# Tuning a minibinder against ribosomal protein L14e

The target is the archaeal 50S ribosomal protein L14e.

Target sequence: MIDAGRVCTKKTGRDTGERCVIINVLDDTFVEIVTKGRKQARKVNISHLVPLDQTVDPKSEEQIKAALSTA

Starting binder sequence: NNEDEPISKKDMRQVLRAIHKVVPMLKKKYPHVSDDNVDILEEKKRDGVITVLLELVDVLPDAKEQVAIIEIKDGKIIRAYAEFDGKRVEL

All structures and binding outcomes here are computed predictions, untested by experiment.

## Candidate 1: p.Val38Phe

Problem: Binder loop residue Val38 makes a backbone hydrogen bond to target Asn45. Does p.Val38Phe undermine what the starting design, our first baseline, does well?

Solution: No, it builds on it, with a large predicted gain. Phe38 keeps the bond. Binder Asp39 gains a salt bridge to target Lys10, binder Ile40 pairs backbones with target Lys43, and binder Leu41 meets target Arg14. The ring may help seat the adjoining strand. This becomes the baseline.

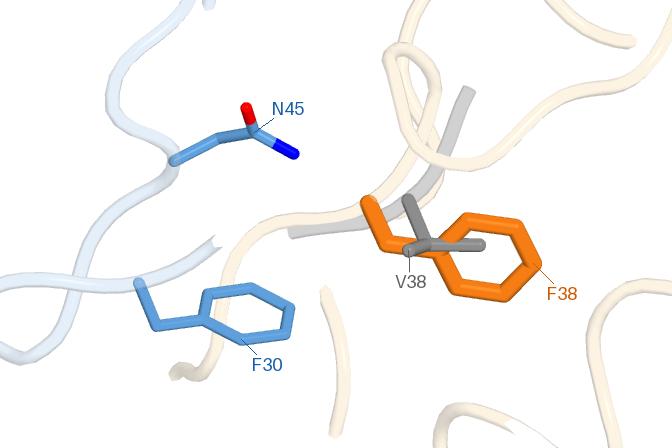
Mutation p.Val38Phe with target Phe30 and Asn45, showing the old side chain in gray, the new in orange and target residues in blue. These views use one predicted model apiece and draw its polar contacts as dashes; only those that persist from model to model count as bonds in the text.

## Candidate 2: p.Asp35Ser

Problem: Asp35, in the same binder loop, also makes a backbone hydrogen bond to target Asn45. Will p.Asp35Ser let the binder engage more strongly?

Solution: No, less strongly, the model predicts. The bond survives, but binder Glu55 loses its salt bridge to target Arg42. The local contacts do not explain why.

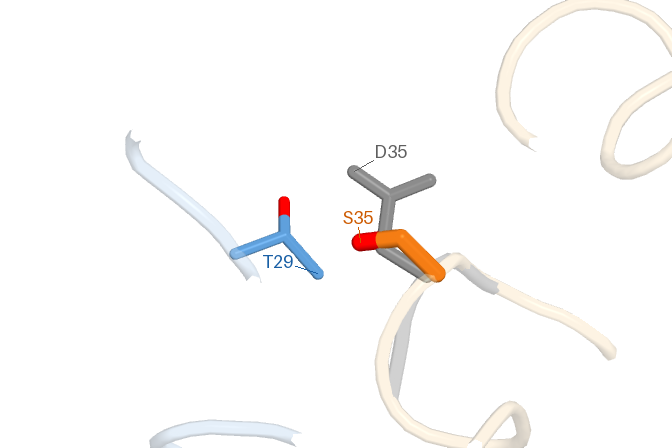
Mutation p.Asp35Ser with target Thr29.

## Candidate 3: p.Ile40Leu

Problem: Ile40, on the binder's first strand, touches target Phe30 and Lys43, pairing backbones with the latter. What is the expected outcome of p.Ile40Leu?

Solution: Binding is likely much impaired relative to the baseline. Leucine retains the contacts with target Lys43 but loses Phe30, suggesting that its different branching fits this spot poorly.

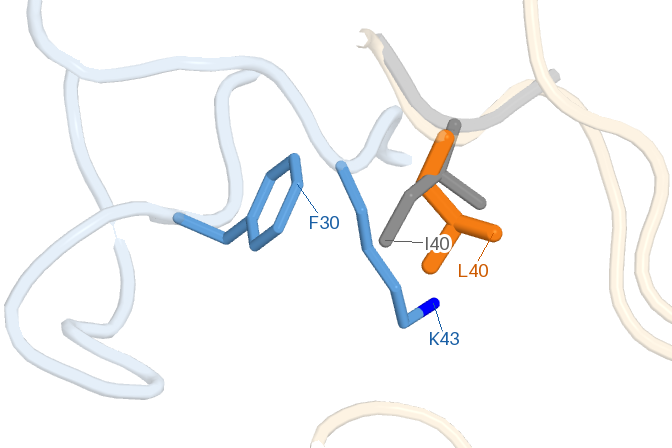
Mutation p.Ile40Leu with target Phe30 and Lys43.

## Candidate 4: p.Leu16Ile

Problem: Leu16, on the binder's first helix, rests against target Leu26, Asp27 and Phe30. How does the p.Leu16Ile variant bind compared with the baseline?

Solution: It is predicted to bind far more weakly. Ile16 reaches only target Asp27. Branching closer to the backbone probably keeps it from the hydrophobic side chains that leucine covers.

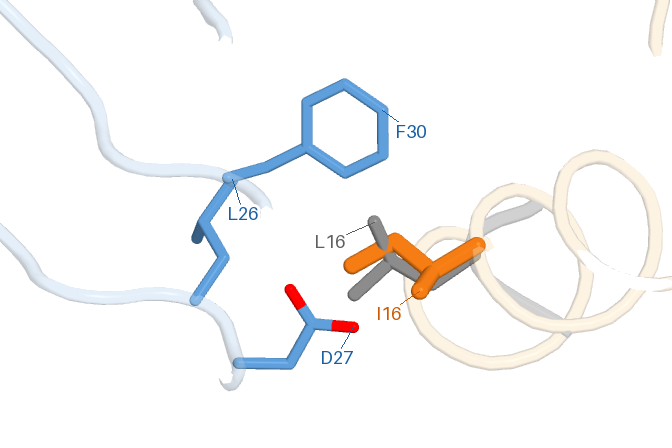
Mutation p.Leu16Ile with target Leu26, Asp27 and Phe30.

## Candidate 5: p.Asp36Gln

Problem: Binder loop residue Asp36 hydrogen-bonds to target Ser47 and makes a backbone bond to target His48. In your view, does p.Asp36Gln make the binder stick better?

Solution: No, predicted binding stays roughly level. Gln36 keeps the backbone bond but merely leans on target Ser47, while binder Asp35 gains packing and a hydrogen bond with target Thr29. These changes may cancel. The baseline keeps Asp36.

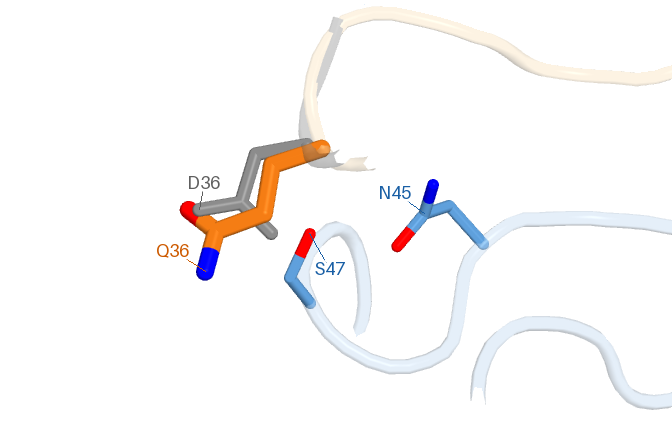
Mutation p.Asp36Gln with target Asn45 and Ser47.

## Candidate 6: p.Leu16Ile and p.Leu41Phe

Problem: Binder Leu16 touches target Leu26, Asp27 and Phe30, while binder Leu41, on the first strand, touches target Arg14. Do p.Leu16Ile and p.Leu41Phe together undermine the baseline?

Solution: No, they build on it, improving predicted binding, and both enter the baseline. Ile16 touches target Leu26 and Asp27. Phe41 lies against target Phe30 and Lys43, taking over the backbone pairing with Lys43 from binder Ile40, which suggests that the strand shifts register.

Binder Phe38 now reaches target Phe30 too. Binder Asp39 trades contacts with target Val44 and the Asn45 backbone for Gly13 and the Arg14 backbone, and binder Met12 leaves target Lys43. Since p.Leu16Ile alone is harmful, the gain probably comes from Phe41.

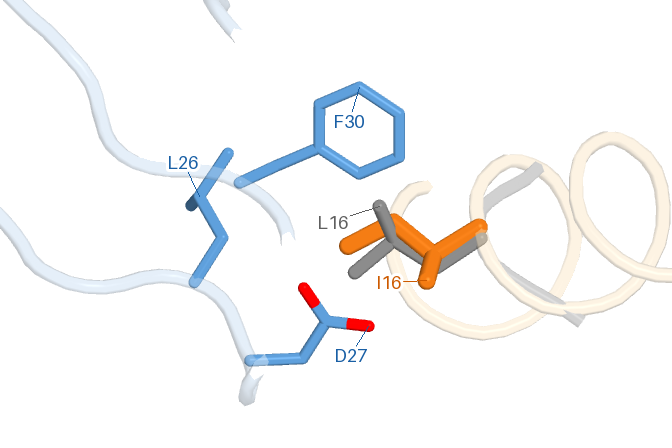
Mutation p.Leu16Ile with target Leu26, Asp27 and Phe30.

## Candidate 7: p.Phe38Val and p.Phe41Val

Problem: Binder Phe38 and Phe41 both touch target Phe30. Will p.Phe38Val with p.Phe41Val let the binder engage more strongly?

Solution: No, far less strongly by prediction, and no reliable binding arrangement emerges. Valines may leave the target's ring poorly covered, though this pair cannot show which mutation matters more.

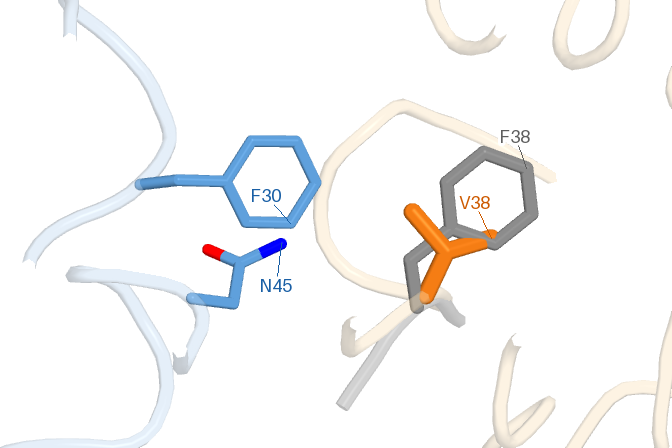
Mutation p.Phe38Val with target Phe30 and Asn45.

## Candidate 8: p.Phe41Leu and p.Glu42Ala

Problem: Binder Phe41 contacts target Phe30 and Lys43, and its strand neighbor Glu42 forms a salt bridge with target Arg42. What should we expect from p.Phe41Leu with p.Glu42Ala?

Solution: Predicted binding is greatly impaired, and the binder's placement becomes uncertain. Losing the ring, the charge pair or both could be responsible.

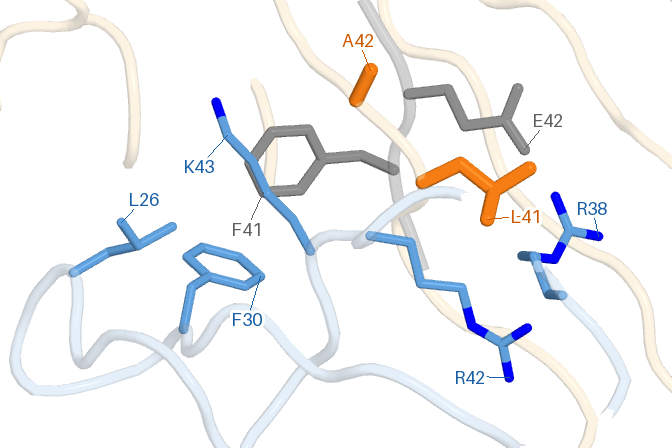
Mutations p.Phe41Leu and p.Glu42Ala with target Leu26, Phe30, Arg38, Arg42 and Lys43.

## Candidate 9: p.Phe38Lys and p.Phe41Leu

Problem: Besides touching target Phe30, binder Phe38 and Phe41 make backbone bonds to target Asn45 and Lys43, respectively. How does a variant with p.Phe38Lys and p.Phe41Leu compare?

Solution: It is computed to bind far more weakly, with no dependable structure to inspect. A charge beside the hydrophobic patch and reduced aromatic packing are both plausible causes.

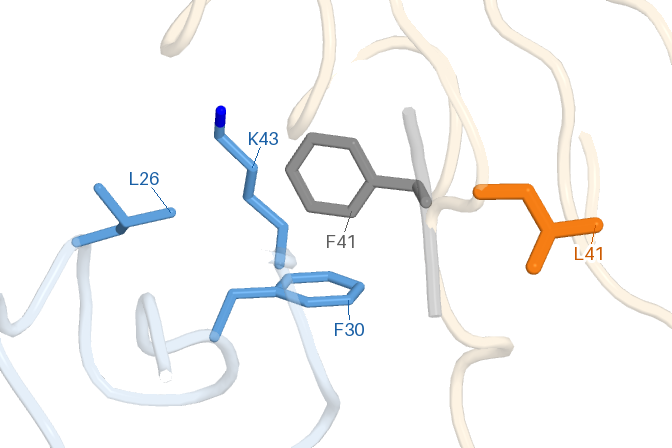
Mutation p.Phe41Leu with target Leu26, Phe30 and Lys43.

## Candidate 10: p.Phe38His

Problem: Binder Phe38 sits against target Phe30 and bonds to target Asn45. Would you say p.Phe38His makes the binder stick better?

Solution: No, it makes predicted binding much worse, and the model cannot place the binder with confidence. Histidine keeps a ring, but its polar nitrogens may be costly to bury here.

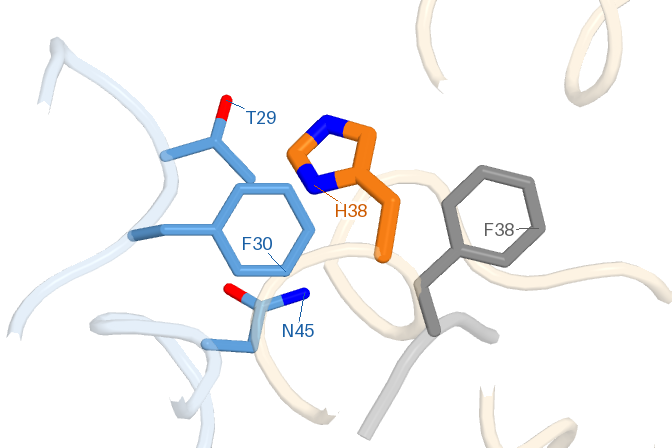
Mutation p.Phe38His, laid onto the earlier design's pose, with target Thr29, Phe30 and Asn45.

## Candidate 11: p.Phe41Glu

Problem: Binder Phe41 lies against target Phe30 and Lys43. Does p.Phe41Glu undermine what the baseline does well?

Solution: Yes, it severely undermines predicted binding, leaving no trustworthy complex. Glutamate could in principle pair with the lysine, but this site seems to need a broad nonpolar surface.

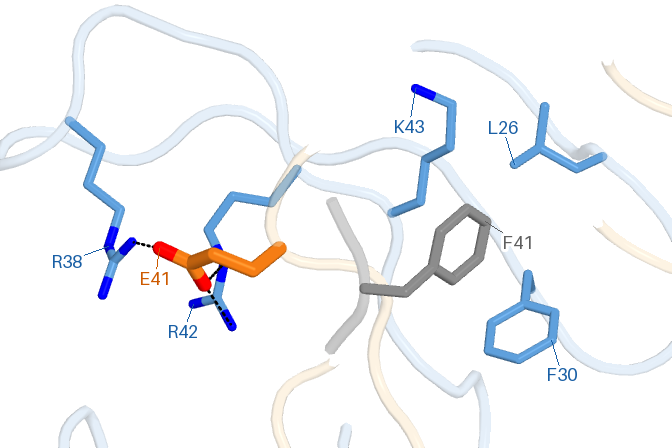
Mutation p.Phe41Glu with target Leu26, Phe30, Arg38, Arg42 and Lys43.

## Candidate 12: p.Pro24Asp and p.Phe41Leu

Problem: Pro24, in the binder's first helix, has no consistent target contact, whereas binder Phe41 touches target Phe30 and Lys43. Will p.Pro24Asp with p.Phe41Leu strengthen engagement?

Solution: No, engagement is expected to be far weaker, and its geometry is unresolved. Every candidate that returns binder position 41 to leucine fares badly, pointing to the lost ring, although each carries another mutation.

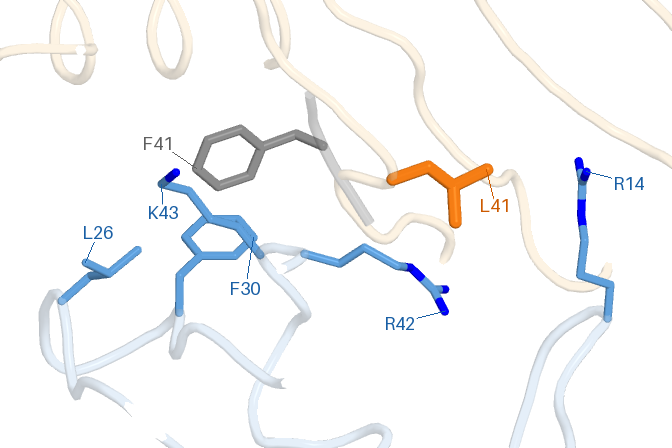
Mutation p.Phe41Leu with target Arg14, Leu26, Phe30, Arg42 and Lys43.

## Candidate 13: p.Phe38Val and p.Ile40Met

Problem: Binder Phe38 touches target Phe30, and binder Ile40 now sits among target Lys10, Arg14, Arg42 and Val44. What is the expected outcome of p.Phe38Val with p.Ile40Met?

Solution: Binding is likely comparable to the baseline, which stays unchanged. Val38 preserves the contacts with target Phe30 and Asn45, and Met40 loses only target Lys10. Unless methionine compensates, this suggests that candidate 7 suffers mainly from losing binder Phe41.

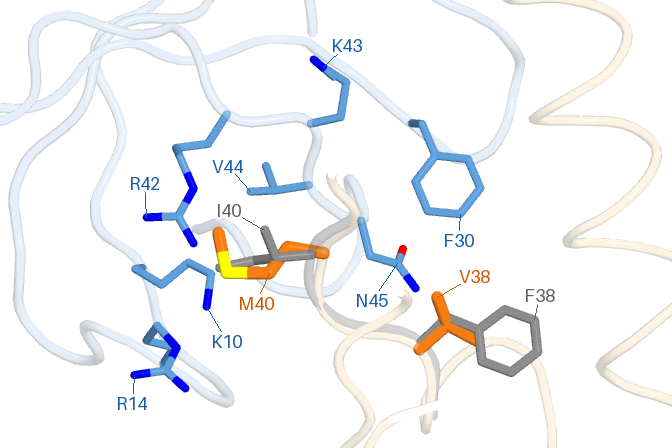
Mutations p.Ile40Met and p.Phe38Val with target Lys10, Arg14, Phe30, Arg42, Lys43, Val44 and Asn45.

## Candidate 14: p.Phe41Tyr

Problem: Binder Phe41 nestles against target Phe30 and Lys43. How does the p.Phe41Tyr variant bind compared with the baseline?

Solution: It binds far more weakly in the model, without a well-defined position. Tyrosine adds only a hydroxyl, so the site may lack either room or a hydrogen-bond partner for it.

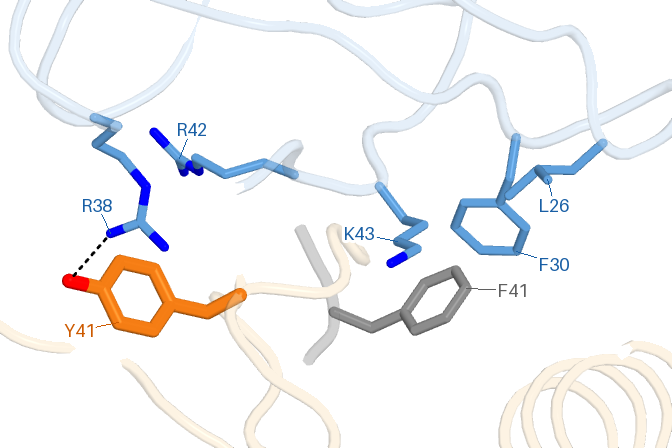
Mutation p.Phe41Tyr with target Leu26, Phe30, Arg38, Arg42 and Lys43.

## Candidate 15: p.Glu55Leu

Problem: Glu55, on the binder's second strand, rests on target Arg14 and forms salt bridges with it and target Arg42. Do you think p.Glu55Leu makes the binder stick better?

Solution: No, predicted binding stays about where it is. Leucine gives up the salt bridges but still touches target Arg14, so nonpolar packing may offset the loss. The baseline keeps Glu55.

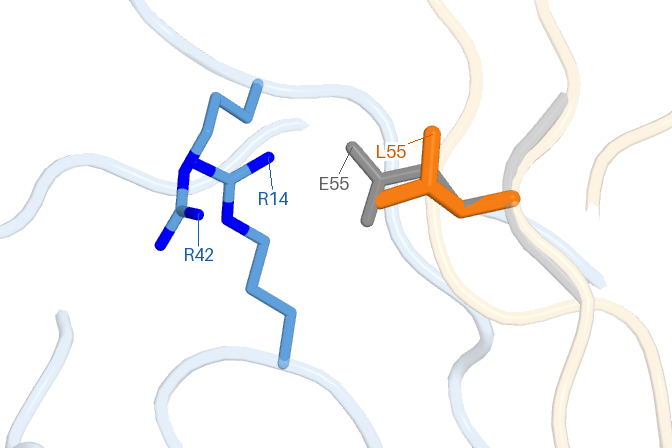
Mutation p.Glu55Leu with target Arg14 and Arg42.

## Candidate 16: p.Asp39Phe

Problem: Asp39, on the binder's first strand, forms a salt bridge with target Lys10, touches target Gly13, and hydrogen-bonds to target His48 and the Arg14 and Asn45 backbones. Does p.Asp39Phe undermine the baseline?

Solution: Yes, it undermines predicted binding. Phe39 touches target Thr12, Gly13, Val44 and His48 and still pairs backbones with Asn45, but the side chain's polar bonds vanish. Binder Phe38 gains a backbone bond to target His48 yet leaves Phe30, and binder Ile40 leaves target Lys10 and Arg14. Bulk apparently cannot replace the polar network.

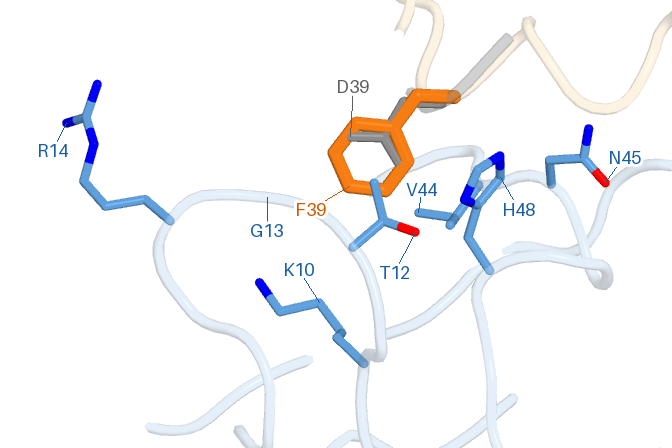
Mutation p.Asp39Phe with target Lys10, Thr12, Gly13, Arg14, Val44, Asn45 and His48.

## Candidate 17: p.Ile40Leu

Problem: Binder Ile40 contacts target Lys10, Arg14, Arg42 and Val44. Will p.Ile40Leu let the present baseline engage more strongly?

Solution: No, about as strongly by prediction, and Ile40 stays. Leucine retains target Arg14 and Val44. The same mutation is very costly in candidate 3, but the position no longer faces target Phe30, and its new surroundings seem more forgiving.

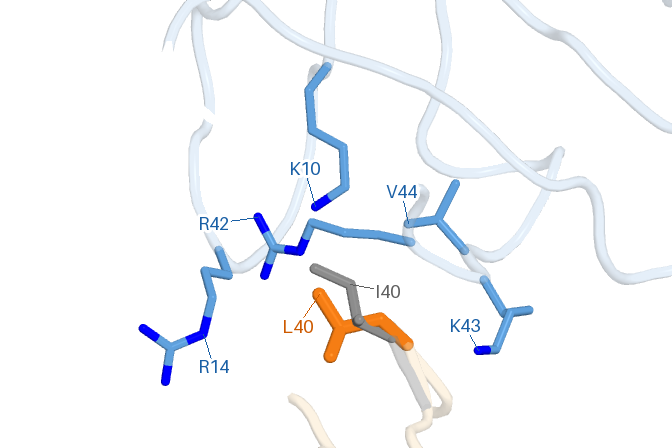
Mutation p.Ile40Leu with target Lys10, Arg14, Arg42, Lys43 and Val44.

## Candidate 18: p.Asp35Thr and p.Glu55Arg

Problem: Binder Asp35 makes a backbone bond to target Asn45, and binder Glu55 pairs with target Arg14 and Arg42. What should we expect from p.Asp35Thr with p.Glu55Arg?

Solution: Expected binding is greatly impaired. Thr35 keeps its bond, but Arg55 finds no lasting contact, and binder Asp39 loses target Lys10, Gly13 and Arg14. Repulsion between arginines is plausible, though candidate 2 shows that replacing binder Asp35 can itself hurt.

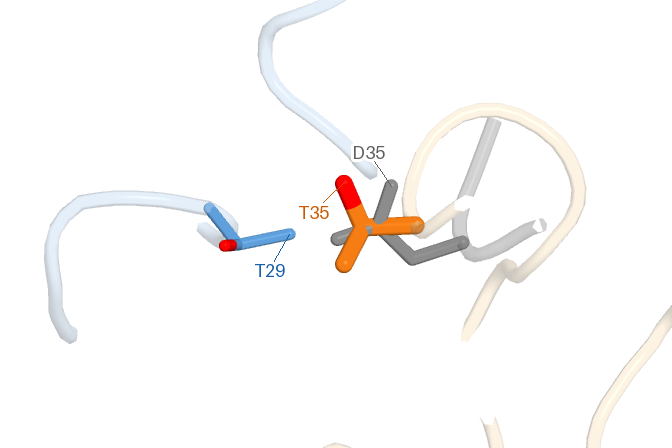
Mutation p.Asp35Thr with target Thr29.

## Candidate 19: p.Phe41Arg

Problem: Binder Phe41 touches target Phe30 and pairs backbones with target Lys43. In your judgment, does p.Phe41Arg make the binder stick better?

Solution: No, predicted binding is far worse, with no convincing bound arrangement. Arginine probably covers the target's ring poorly while bringing positive charge near the lysine.

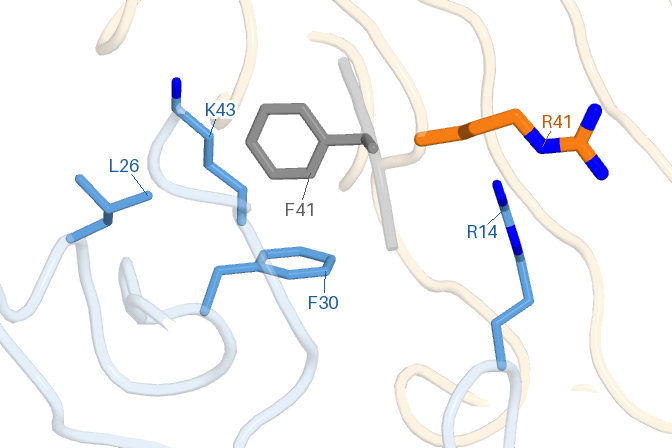
Mutation p.Phe41Arg with target Arg14, Leu26, Phe30 and Lys43.

## What the predictions favor

The best design is candidate 6, carrying p.Leu16Ile, p.Val38Phe and p.Leu41Phe. It is predicted to bind far better than the start, with a confidently modeled interface.

Final binder sequence: NNEDEPISKKDMRQVIRAIHKVVPMLKKKYPHVSDDNFDIFEEKKRDGVITVLLELVDVLPDAKEQVAIIEIKDGKIIRAYAEFDGKRVEL

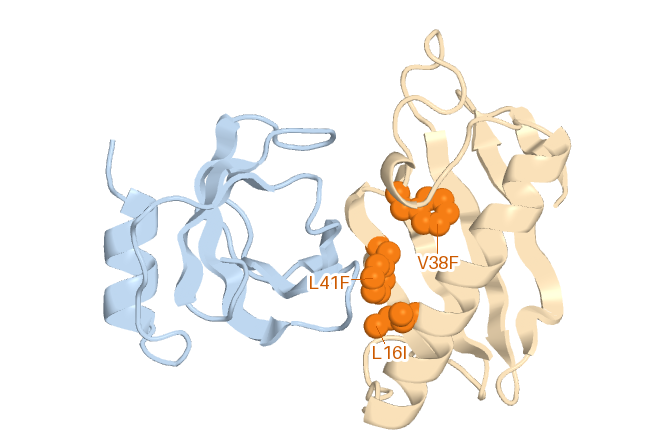
The final complex, with the target pale blue, the binder pale orange and side chains that differ from the start as orange spheres.

The predictions favor a binder strand that pairs backbones with target Lys43 and Asn45, together with nonpolar cover for target Phe30. Binder position 41 wants phenylalanine: tyrosine, glutamate and arginine each fare far worse, as do combinations containing leucine or valine. Binder position 38 favors a nonpolar side chain, with phenylalanine helpful, valine tolerated alongside Met40 and Phe41, and histidine best avoided. On the helix, binder Ile16, Ile19 and His20 meet the target patch around Leu26, Asp27 and Phe30, though Ile16 is costly before Phe41 arrives.

Around this core, the models favor acidic partners for the target's basic residues: binder Asp39 for target Lys10, and binder Glu42 and Glu43 for target Arg42 and Lys43, though neither glutamate is tested alone. Binder position 55 accepts glutamate or leucine, while arginine is suspect. With Phe41 present, binder position 40 accepts isoleucine or leucine, and methionine alongside Val38. In the binder's loop, position 36 takes aspartate or glutamine. The predictions argue against trading binder Asp35 for serine, or the polar bonds of binder Asp39 for hydrophobic bulk.